Biochemist: This site on ribonuclease H from Bacilli mixes greasy side chains, strand backbone and charged groups. How does a small helical binder cover the greasy parts while giving the polar ones partners to replace water?

The target's sequence is: MIEVHIDGASAGNPGPSGAGIFINNNGTVERYSIPLGNMENHEAEYWALIKALEICLSHQFKTVSFRTDSQLINQAVEKGFVKNKRYAPLLDQVLVLSSKLDLFFLKWIPSSENKSADELARRAIRTNNRGTDS

The starting 76-residue minibinder is: NIIARMRAKPNPTAEEQDLLEFYAEAQEQAEIYAARVAAQYSDPERIEEELANRARRYGQKLQEVEDRLEELEREQ

Co-folded model of the target and the binder:
């Protein structure tokens, strides 16, 4: 089973943001550190999941279990609904992309178990185009 | 029980192995969630609502896996 750890991070709220994605495909590891530009931390959490789903679909993965340390993202995906209008379009994207997998699961994990994704997200913040594009 | 039959299979395919791993994970999380709901809420009506929401998500996933495994068994 393919396991994917995700984390979205922001330096400020809003601030430079990044997505960290750690894929374990039966022992074969892939790491992604994706600058997200300037956004709020909760937006970055959604975008980390969106980017991870896009990568998995581009790899034609079919059965994928995702891990997040965000209880808010986990609950929103579980219920298929979020009250805040800012995040509803992002959740809709998650639901559409996840429906393209044969089997999709999102598991909540403690932050202490999500260190690799967190480090990748923080790395992405440092490579944000706004301050480093030269 | 299709899960028991597939676990006893001597040479499962990669797809069958993935489905069994997914089933075990989803079953475990359903059990953990039910325990958390019982610990977090004391209102019986709220507990029933939360368990129904969870049964929809996990029960559907577990059934989809069972159905796919039965389909694969018939194709042999």
């Amino acid at each position: 089973m393919i396991e994917v750890h995700i984390d979205g991070a922001s330096a400020g709220n809003p601030g430079p943001s990044g997505a960290g994605i750690f894929i374990n495909n039966n022992g074969t590891v892939e790491r992604y550190s994706i600058p997200l530009g300037n956004m709020e931390n909760h937006e970055a959490e959604y975008w980390a999941l969106i980017k991870a789903l896009e990568i998995c679909l581009s790899h034609q993965f079919k059965t994928v279990s995702f891990r997040t340390d965000s209880q808010l993202i986990n609950q929103a995906v579980e219920k298929g609904f979020v009250k805040n209008k800012r995040y509803a379009p992002l959740l809709d994207q998650v639901l559409v992309l996840s429906s393209k997998l044969d089997l999709f699961f999102l598991k909540w994990i403690p932050s202490s178990e999500n260190k690799s994704a967190d480090e990748l997200a923080r790395r992405a913040i440092r490579t944000n185009n706004r301050g480093t594009d030269s | 029980n299709i899960i028991a039959r597939m676990r006893a299979k001597p040479n499962p395919t990669a797809e069958e192995q993935d489905l069994l791993e997914f089933y075990a994970e989803a079953q475990e999380q359903a059990e953990i969630y039910a325990a958390r709901v019982a610990a977090q809420y004391s209102d019986p009506e709220r507990i029933e609502e939360e368990l129904a929401n969870r049964a929809r998500r996990y029960g559907q996933k577990l059934q989809e896996v069972e159905d796919r495994l039965e389909e694969l068994e018939r194709e042999q």

Structural biologist: Every structure and binding effect here is computed rather than measured. Initially, on the binder's second helix, Phe22 lies against target Met1, Thr63, Leu103, Phe104 and Phe105, while Glu25 pairs with target Arg67. From its third helix, Lys61 hydrogen-bonds to the backbone of target Phe104.

Biochemist: Is binding enhanced by a candidate with leucine in place of both Glu21 and Phe22, and tyrosine in place of Gln29?

Structural biologist: No, it is predicted to be diminished. Leucine cannot reproduce Glu21's hydrogen bond to the backbone of target Met1, and the other swaps reshape side chains resting on target Phe105. No reliable pose emerges, so the cause stays open.

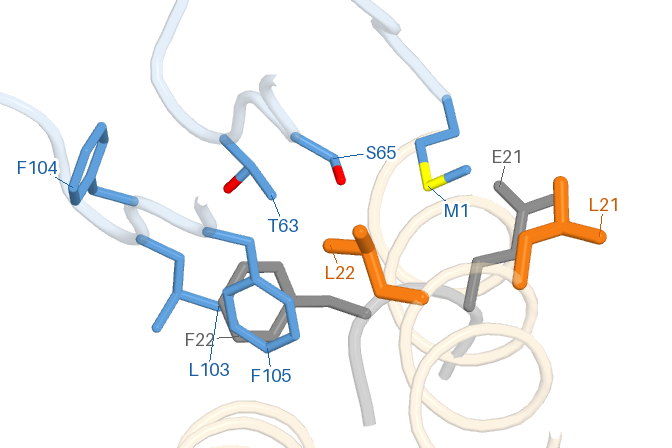
Leucine in place of binder Phe22 and Glu21, near target Met1 and Phe105, with old side chains gray, new ones orange and target residues blue. Dashes in these pictures mark polar contacts in a single prediction; only those that persist from model to model count as bonds in the text.

Biochemist: How would you classify asparagine in place of Phe22 with arginine in place of Lys61?

Structural biologist: Affinity-reducing, by prediction. Asparagine brings a polar amide to a greasy patch, and arginine changes the group that reaches the backbone of target Phe104. Either could hurt, but the candidate's placement is uncertain.

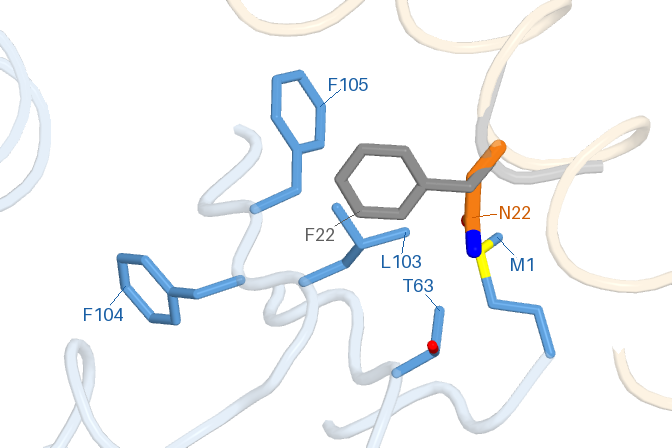
Asparagine in place of binder Phe22, overlaid on the earlier pose beside target Met1, Leu103 and Phe105.

Biochemist: With glutamate in place of Leu19, methionine in place of Phe22 and glutamine in place of Glu25, would binding remain the same?

Structural biologist: No, it is expected to decrease. Leu19 only grazes target Leu103, whereas Glu25 forms a salt bridge to target Arg67 that neutral glutamine cannot keep. Without a trustworthy pose, that loss is only one suspect.

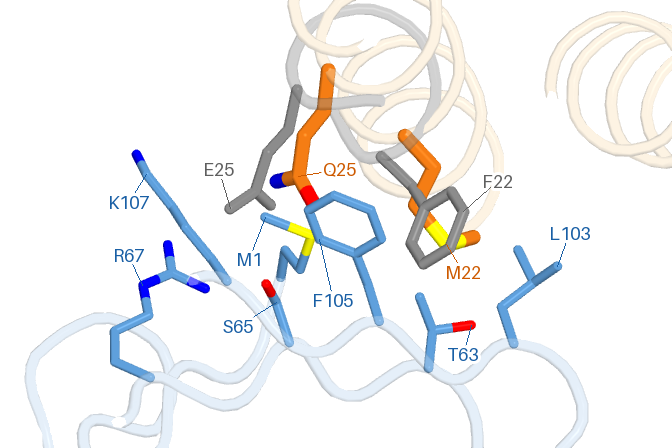
Methionine in place of binder Phe22 and glutamine in place of Glu25, overlaid on the earlier pose near target Arg67 and Phe105.

Biochemist: Does arginine in place of Glu25, with phenylalanine in place of Tyr58, enhance binding?

Structural biologist: No, predicted binding is diminished. Glu25 engages target Ser65 and Arg67, so reversing its charge plausibly causes repulsion. Binder Tyr58, against target Phe105, also loses its hydroxyl. The new contacts cannot be assigned reliably.

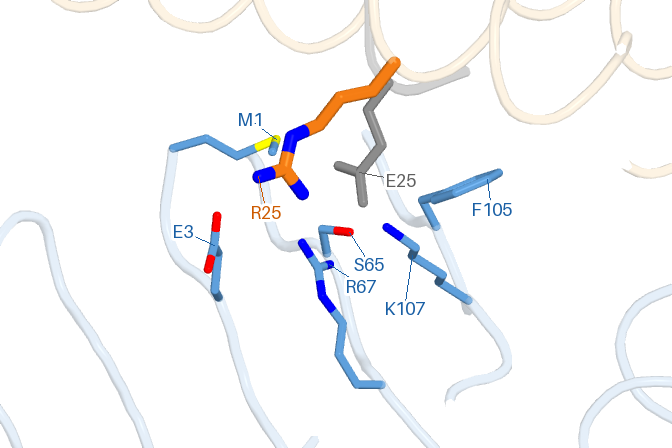
Arginine in place of binder Glu25, overlaid on the earlier pose near target Ser65, Arg67 and Lys107.

Biochemist: Classify valine in place of both Phe22 and Tyr58, with arginine in place of Tyr33.

Structural biologist: It is computed to be affinity-reducing. The rings that meet target Phe105 give way to short valines, which may not reach it; Tyr33 merely brushes target Glu78. No dependable pose results, and the starting design remains the incumbent.

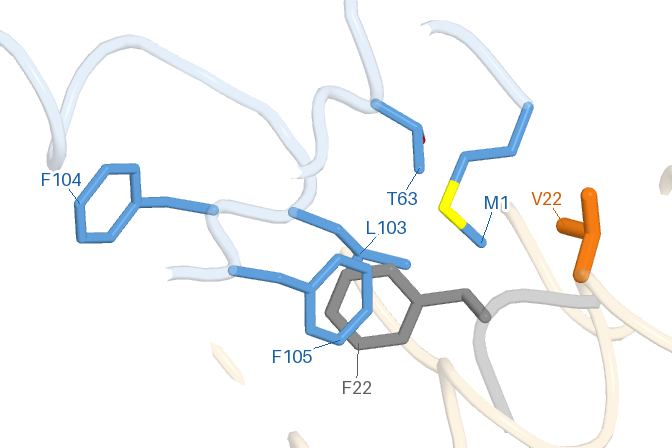
Valine in place of binder Phe22, near target Met1, Leu103 and Phe105.

Biochemist: If tryptophan in place of Ala26 and phenylalanine in place of Tyr33 were the only differences, would binding stay the same?

Structural biologist: No, predicted binding increases greatly, making this the incumbent. Both sit on the second helix. Alanine hardly reaches target Phe105, but tryptophan rests against it, and Phe33 settles on target Glu78 and Lys79. Binder Asp18 gains a hydrogen bond to target Thr63, and binder Gln29 one to the backbone of target Trp108, although binder Phe22 and Val65 lose some packing. Better coverage probably helps, but neither swap can claim the credit alone.

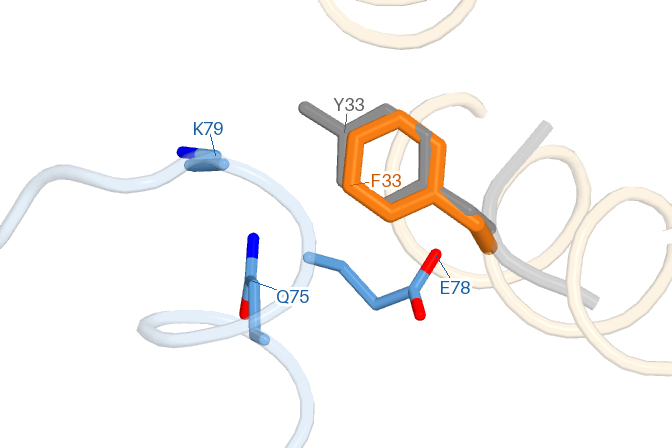
Phenylalanine in place of binder Tyr33, near target Glu78 and Lys79, with the old binder laid onto the new pose.

Biochemist: Is binding enhanced by methionine in place of Gln29 and lysine in place of Arg36?

Structural biologist: No, it is predicted to be sharply diminished. Methionine cannot replace Gln29's hydrogen bond to the target backbone, and lysine may not mimic Arg36, which bonds to target Asn74 and lies against Gln71 and Trp108. With no convincing pose, these remain inferences.

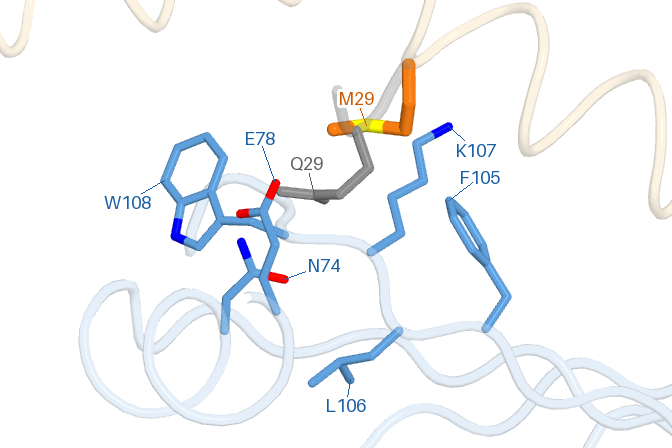
Methionine in place of binder Gln29, near target Phe105, Lys107 and Trp108.

Biochemist: Classify isoleucine in place of Phe22, glutamine in place of Trp26 and tyrosine in place of Arg57.

Structural biologist: Strongly affinity-enhancing in the prediction, and all are carried forward. The pose shifts. Ile22 still meets target Met1 and Phe105, while Gln26 keeps contact with target Phe105 and adds a hydrogen bond to the backbone of Leu106. On the third helix, Arg57 lay against target Lys79 and Gly80; tyrosine covers target Val77 and Glu78, perhaps relieving charge repulsion. Binder Glu25 gains a salt bridge to target Lys107, though hydrogen bonds to target Met1, Thr63 and Ser65 go. The contributions cannot be separated.

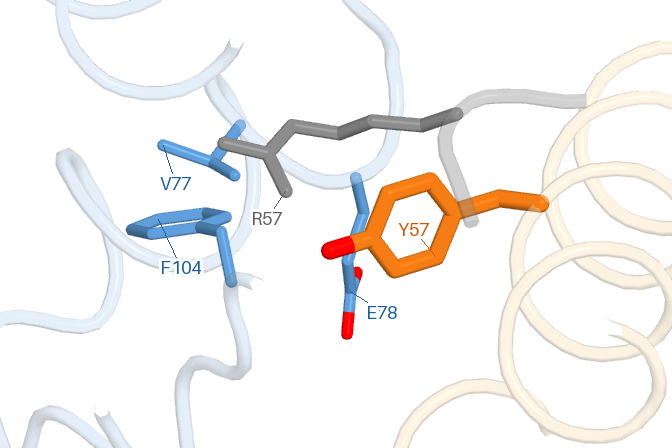
Tyrosine in place of binder Arg57, near target Val77 and Glu78, with the old binder laid onto the new pose.

Biochemist: Would binding remain the same with leucine in place of Ile22 and isoleucine in place of Val65?

Structural biologist: Yes, about the same by prediction, so the incumbent stays. Both still touch target Phe105, and Leu22 keeps target Met1, suggesting tolerance for similar greasy shapes. Binder Gln26 loses its bond to the target backbone without evident net cost.

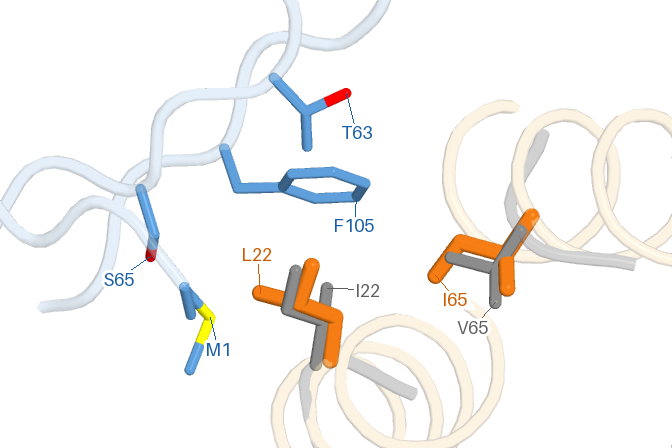
Leucine in place of binder Ile22 and isoleucine in place of Val65, near target Met1 and Phe105.

Biochemist: Is binding enhanced by alanine in place of Phe33 and isoleucine in place of Asn53?

Structural biologist: Yes, modelled binding is enhanced, and this becomes the incumbent. Binder position 33 now only skims target Glu78 with either side chain. Asn53 has no consistent partner, whereas isoleucine lies against target Lys79, probably using the hydrocarbon stretch of that lysine. Binder Arg36 also gains packing against target Gln71 and Gln75, and binder Arg54 hydrogen-bonds to that Gln75, so the benefit may be partly indirect.

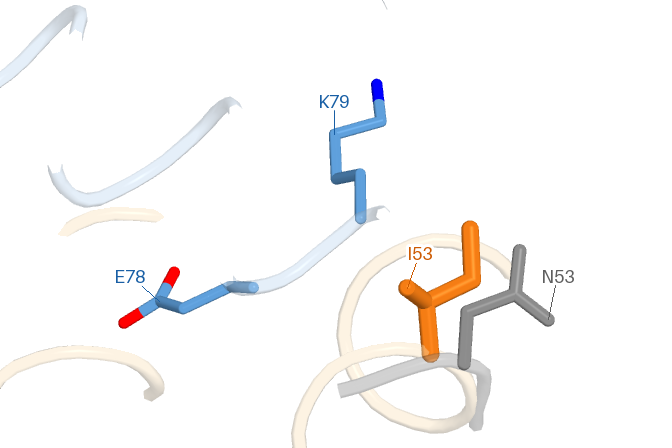
Isoleucine in place of binder Asn53, near target Glu78 and Lys79.

Biochemist: How would you classify lysine in place of both Leu19 and Tyr57?

Structural biologist: Severely affinity-reducing, as computed. Leu19 has little contact with target Leu103, but Tyr57 covers target Val77 and Glu78. Trading that ring for a flexible cation seems the likelier cause, though no credible pose is available to confirm it.

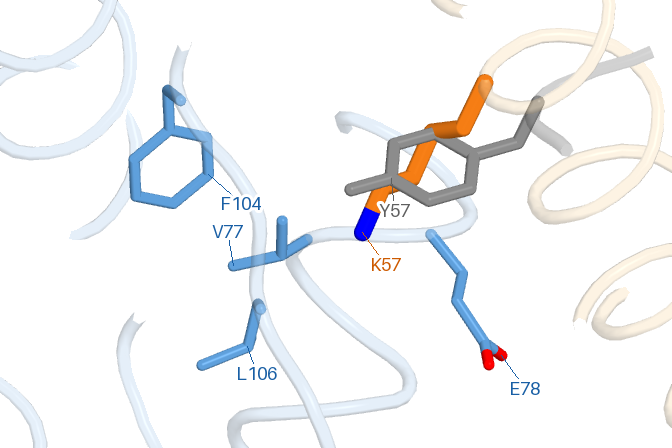
Lysine in place of binder Tyr57, overlaid on the earlier pose near target Val77 and Glu78.

Biochemist: With methionine in place of both Asp18 and Gln29, and leucine in place of Gln26, would binding be unchanged?

Structural biologist: No, it is predicted to decrease. The new side chains still touch target Met1, Lys107 and Phe105, but the hydrogen bonds to the backbone of target Met1, Leu106 and Trp108 disappear. Greasy contact apparently does not make up for leaving those backbone groups without their partners.

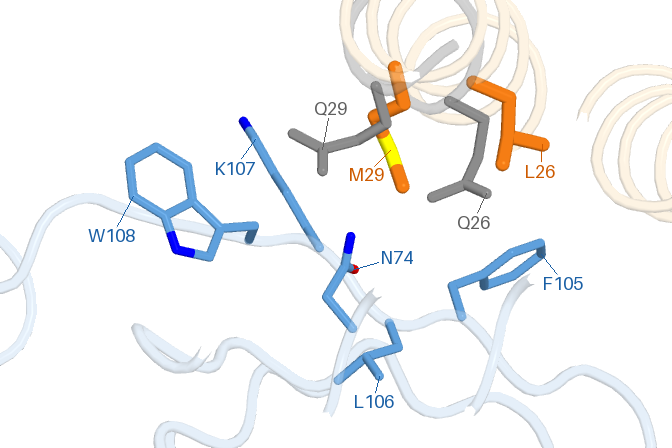
Methionine in place of binder Gln29 and leucine in place of Gln26, near target Phe105, Leu106, Lys107 and Trp108.

Biochemist: Does glutamate in place of both Gln17 and Gln40 enhance binding?

Structural biologist: No, predicted binding is essentially unaltered, and the incumbent stands. Before and after, binder position 17 has no lasting contact and position 40 scarcely reaches target Gln75. The added charges are probably too peripheral to matter.

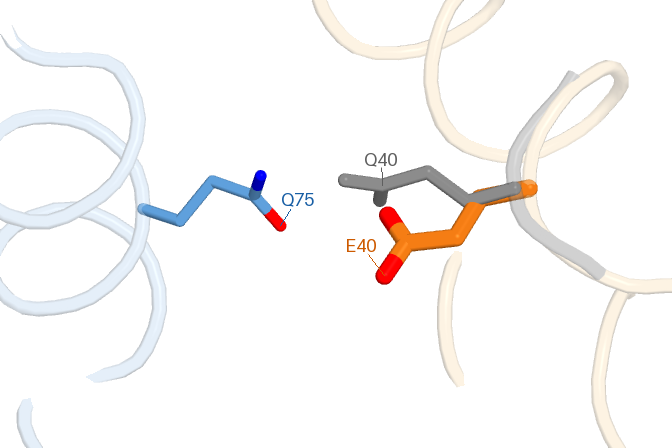
Glutamate in place of binder Gln40, near target Gln75.

Biochemist: Classify histidine in place of Arg54 with tyrosine in place of Arg68.

Structural biologist: Affinity-reducing, as modelled. Arg54 forms a salt bridge with target Glu78 and a hydrogen bond with target Gln75. The shorter, mostly neutral histidine hydrogen-bonds to that glutamate but keeps neither original bond. Tyr68 rests on target Leu103 as arginine did. Binder Arg36 picks up a salt bridge to target Glu78, but binder Gln26 loses its backbone partner, so the cost may be spread out.

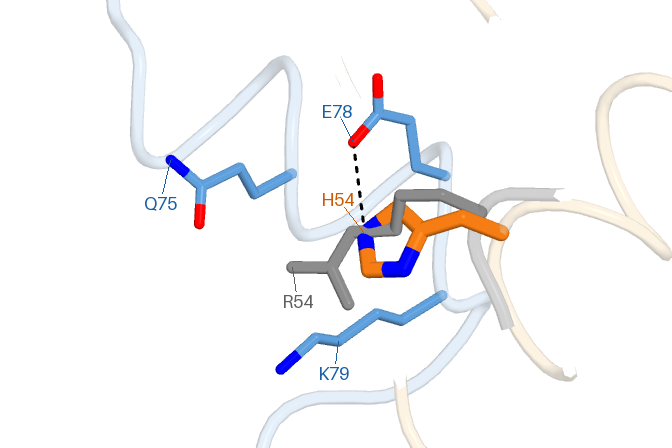
Histidine in place of binder Arg54, near target Gln75, Glu78 and Lys79.

Biochemist: Would binding hold steady with glutamine in place of both Glu50 and Arg54, and arginine in place of Tyr57?

Structural biologist: No, it is expected to fall steeply. The glutamines hardly reach the target, giving up salt bridges to its Lys79 and Glu78. Arg57 touches target Glu78 but misses Val77. Binder Arg36 again pairs with that glutamate, apparently too little to offset these losses and others along the second helix.

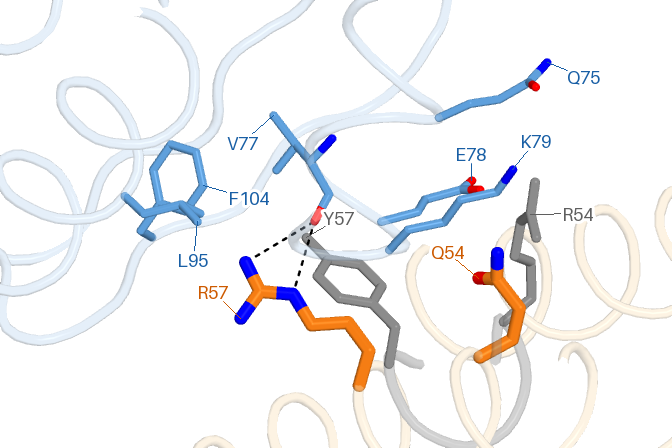
Arginine in place of binder Tyr57 and glutamine in place of Arg54, near target Val77, Glu78 and Lys79.

Biochemist: Is binding enhanced by methionine in place of Glu21, leucine in place of Ile32 and phenylalanine in place of Arg36?

Structural biologist: No, it is essentially unaltered in the prediction, so these are not kept. Met21 retains target Met1 and removes a like charge near target Glu3. Leu32 loses a faint touch on target Trp108, and Phe36 keeps target Gln71 but not Gln75. Small gains and losses may cancel.

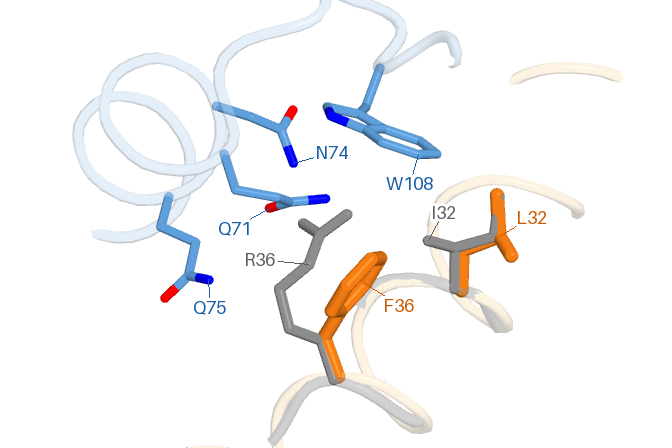
Phenylalanine in place of binder Arg36 and leucine in place of Ile32, near target Gln71, Gln75 and Trp108.

Biochemist: Which design comes out best overall?

Structural biologist: The incumbent carrying Ile22, Gln26, Ala33, Ile53 and Tyr57, predicted to bind far better than the start.

Its sequence is: NIIARMRAKPNPTAEEQDLLEIYAEQQEQAEIAAARVAAQYSDPERIEEELAIRARYYGQKLQEVEDRLEELEREQ

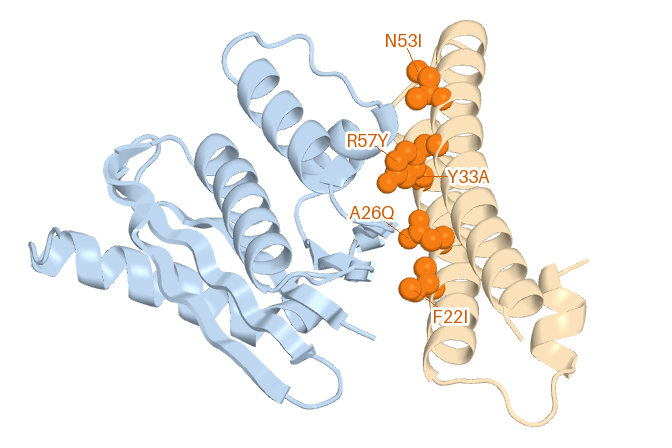
The final complex, with the target pale blue, the binder pale orange and side chains that differ from the start as orange spheres.

Biochemist: So what does this target want from a binder?

Structural biologist: The predictions favor hydrophobic cover for target Phe105 from binder positions 22 and 65, where aliphatic side chains suffice. Around it, they favor polar partners for the target's backbone: binder Asp18, Gln26, Gln29 and Lys61 reach target Met1, Leu106, Trp108 and Phe104, respectively. An acid at binder position 25 complements target Arg67 and Lys107.

Along the target's helix, they favor binder Tyr57 over target Val77 and Glu78, binder Arg54 paired with that glutamate, and binder Glu50 and Ile53 meeting target Lys79. They disfavor candidates that replace the backbone-bonding glutamines with greasy residues, neutralize or reverse the salt bridges, or put a cation at binder position 57. Because the swaps come in groups, each preference for a single position remains an inference.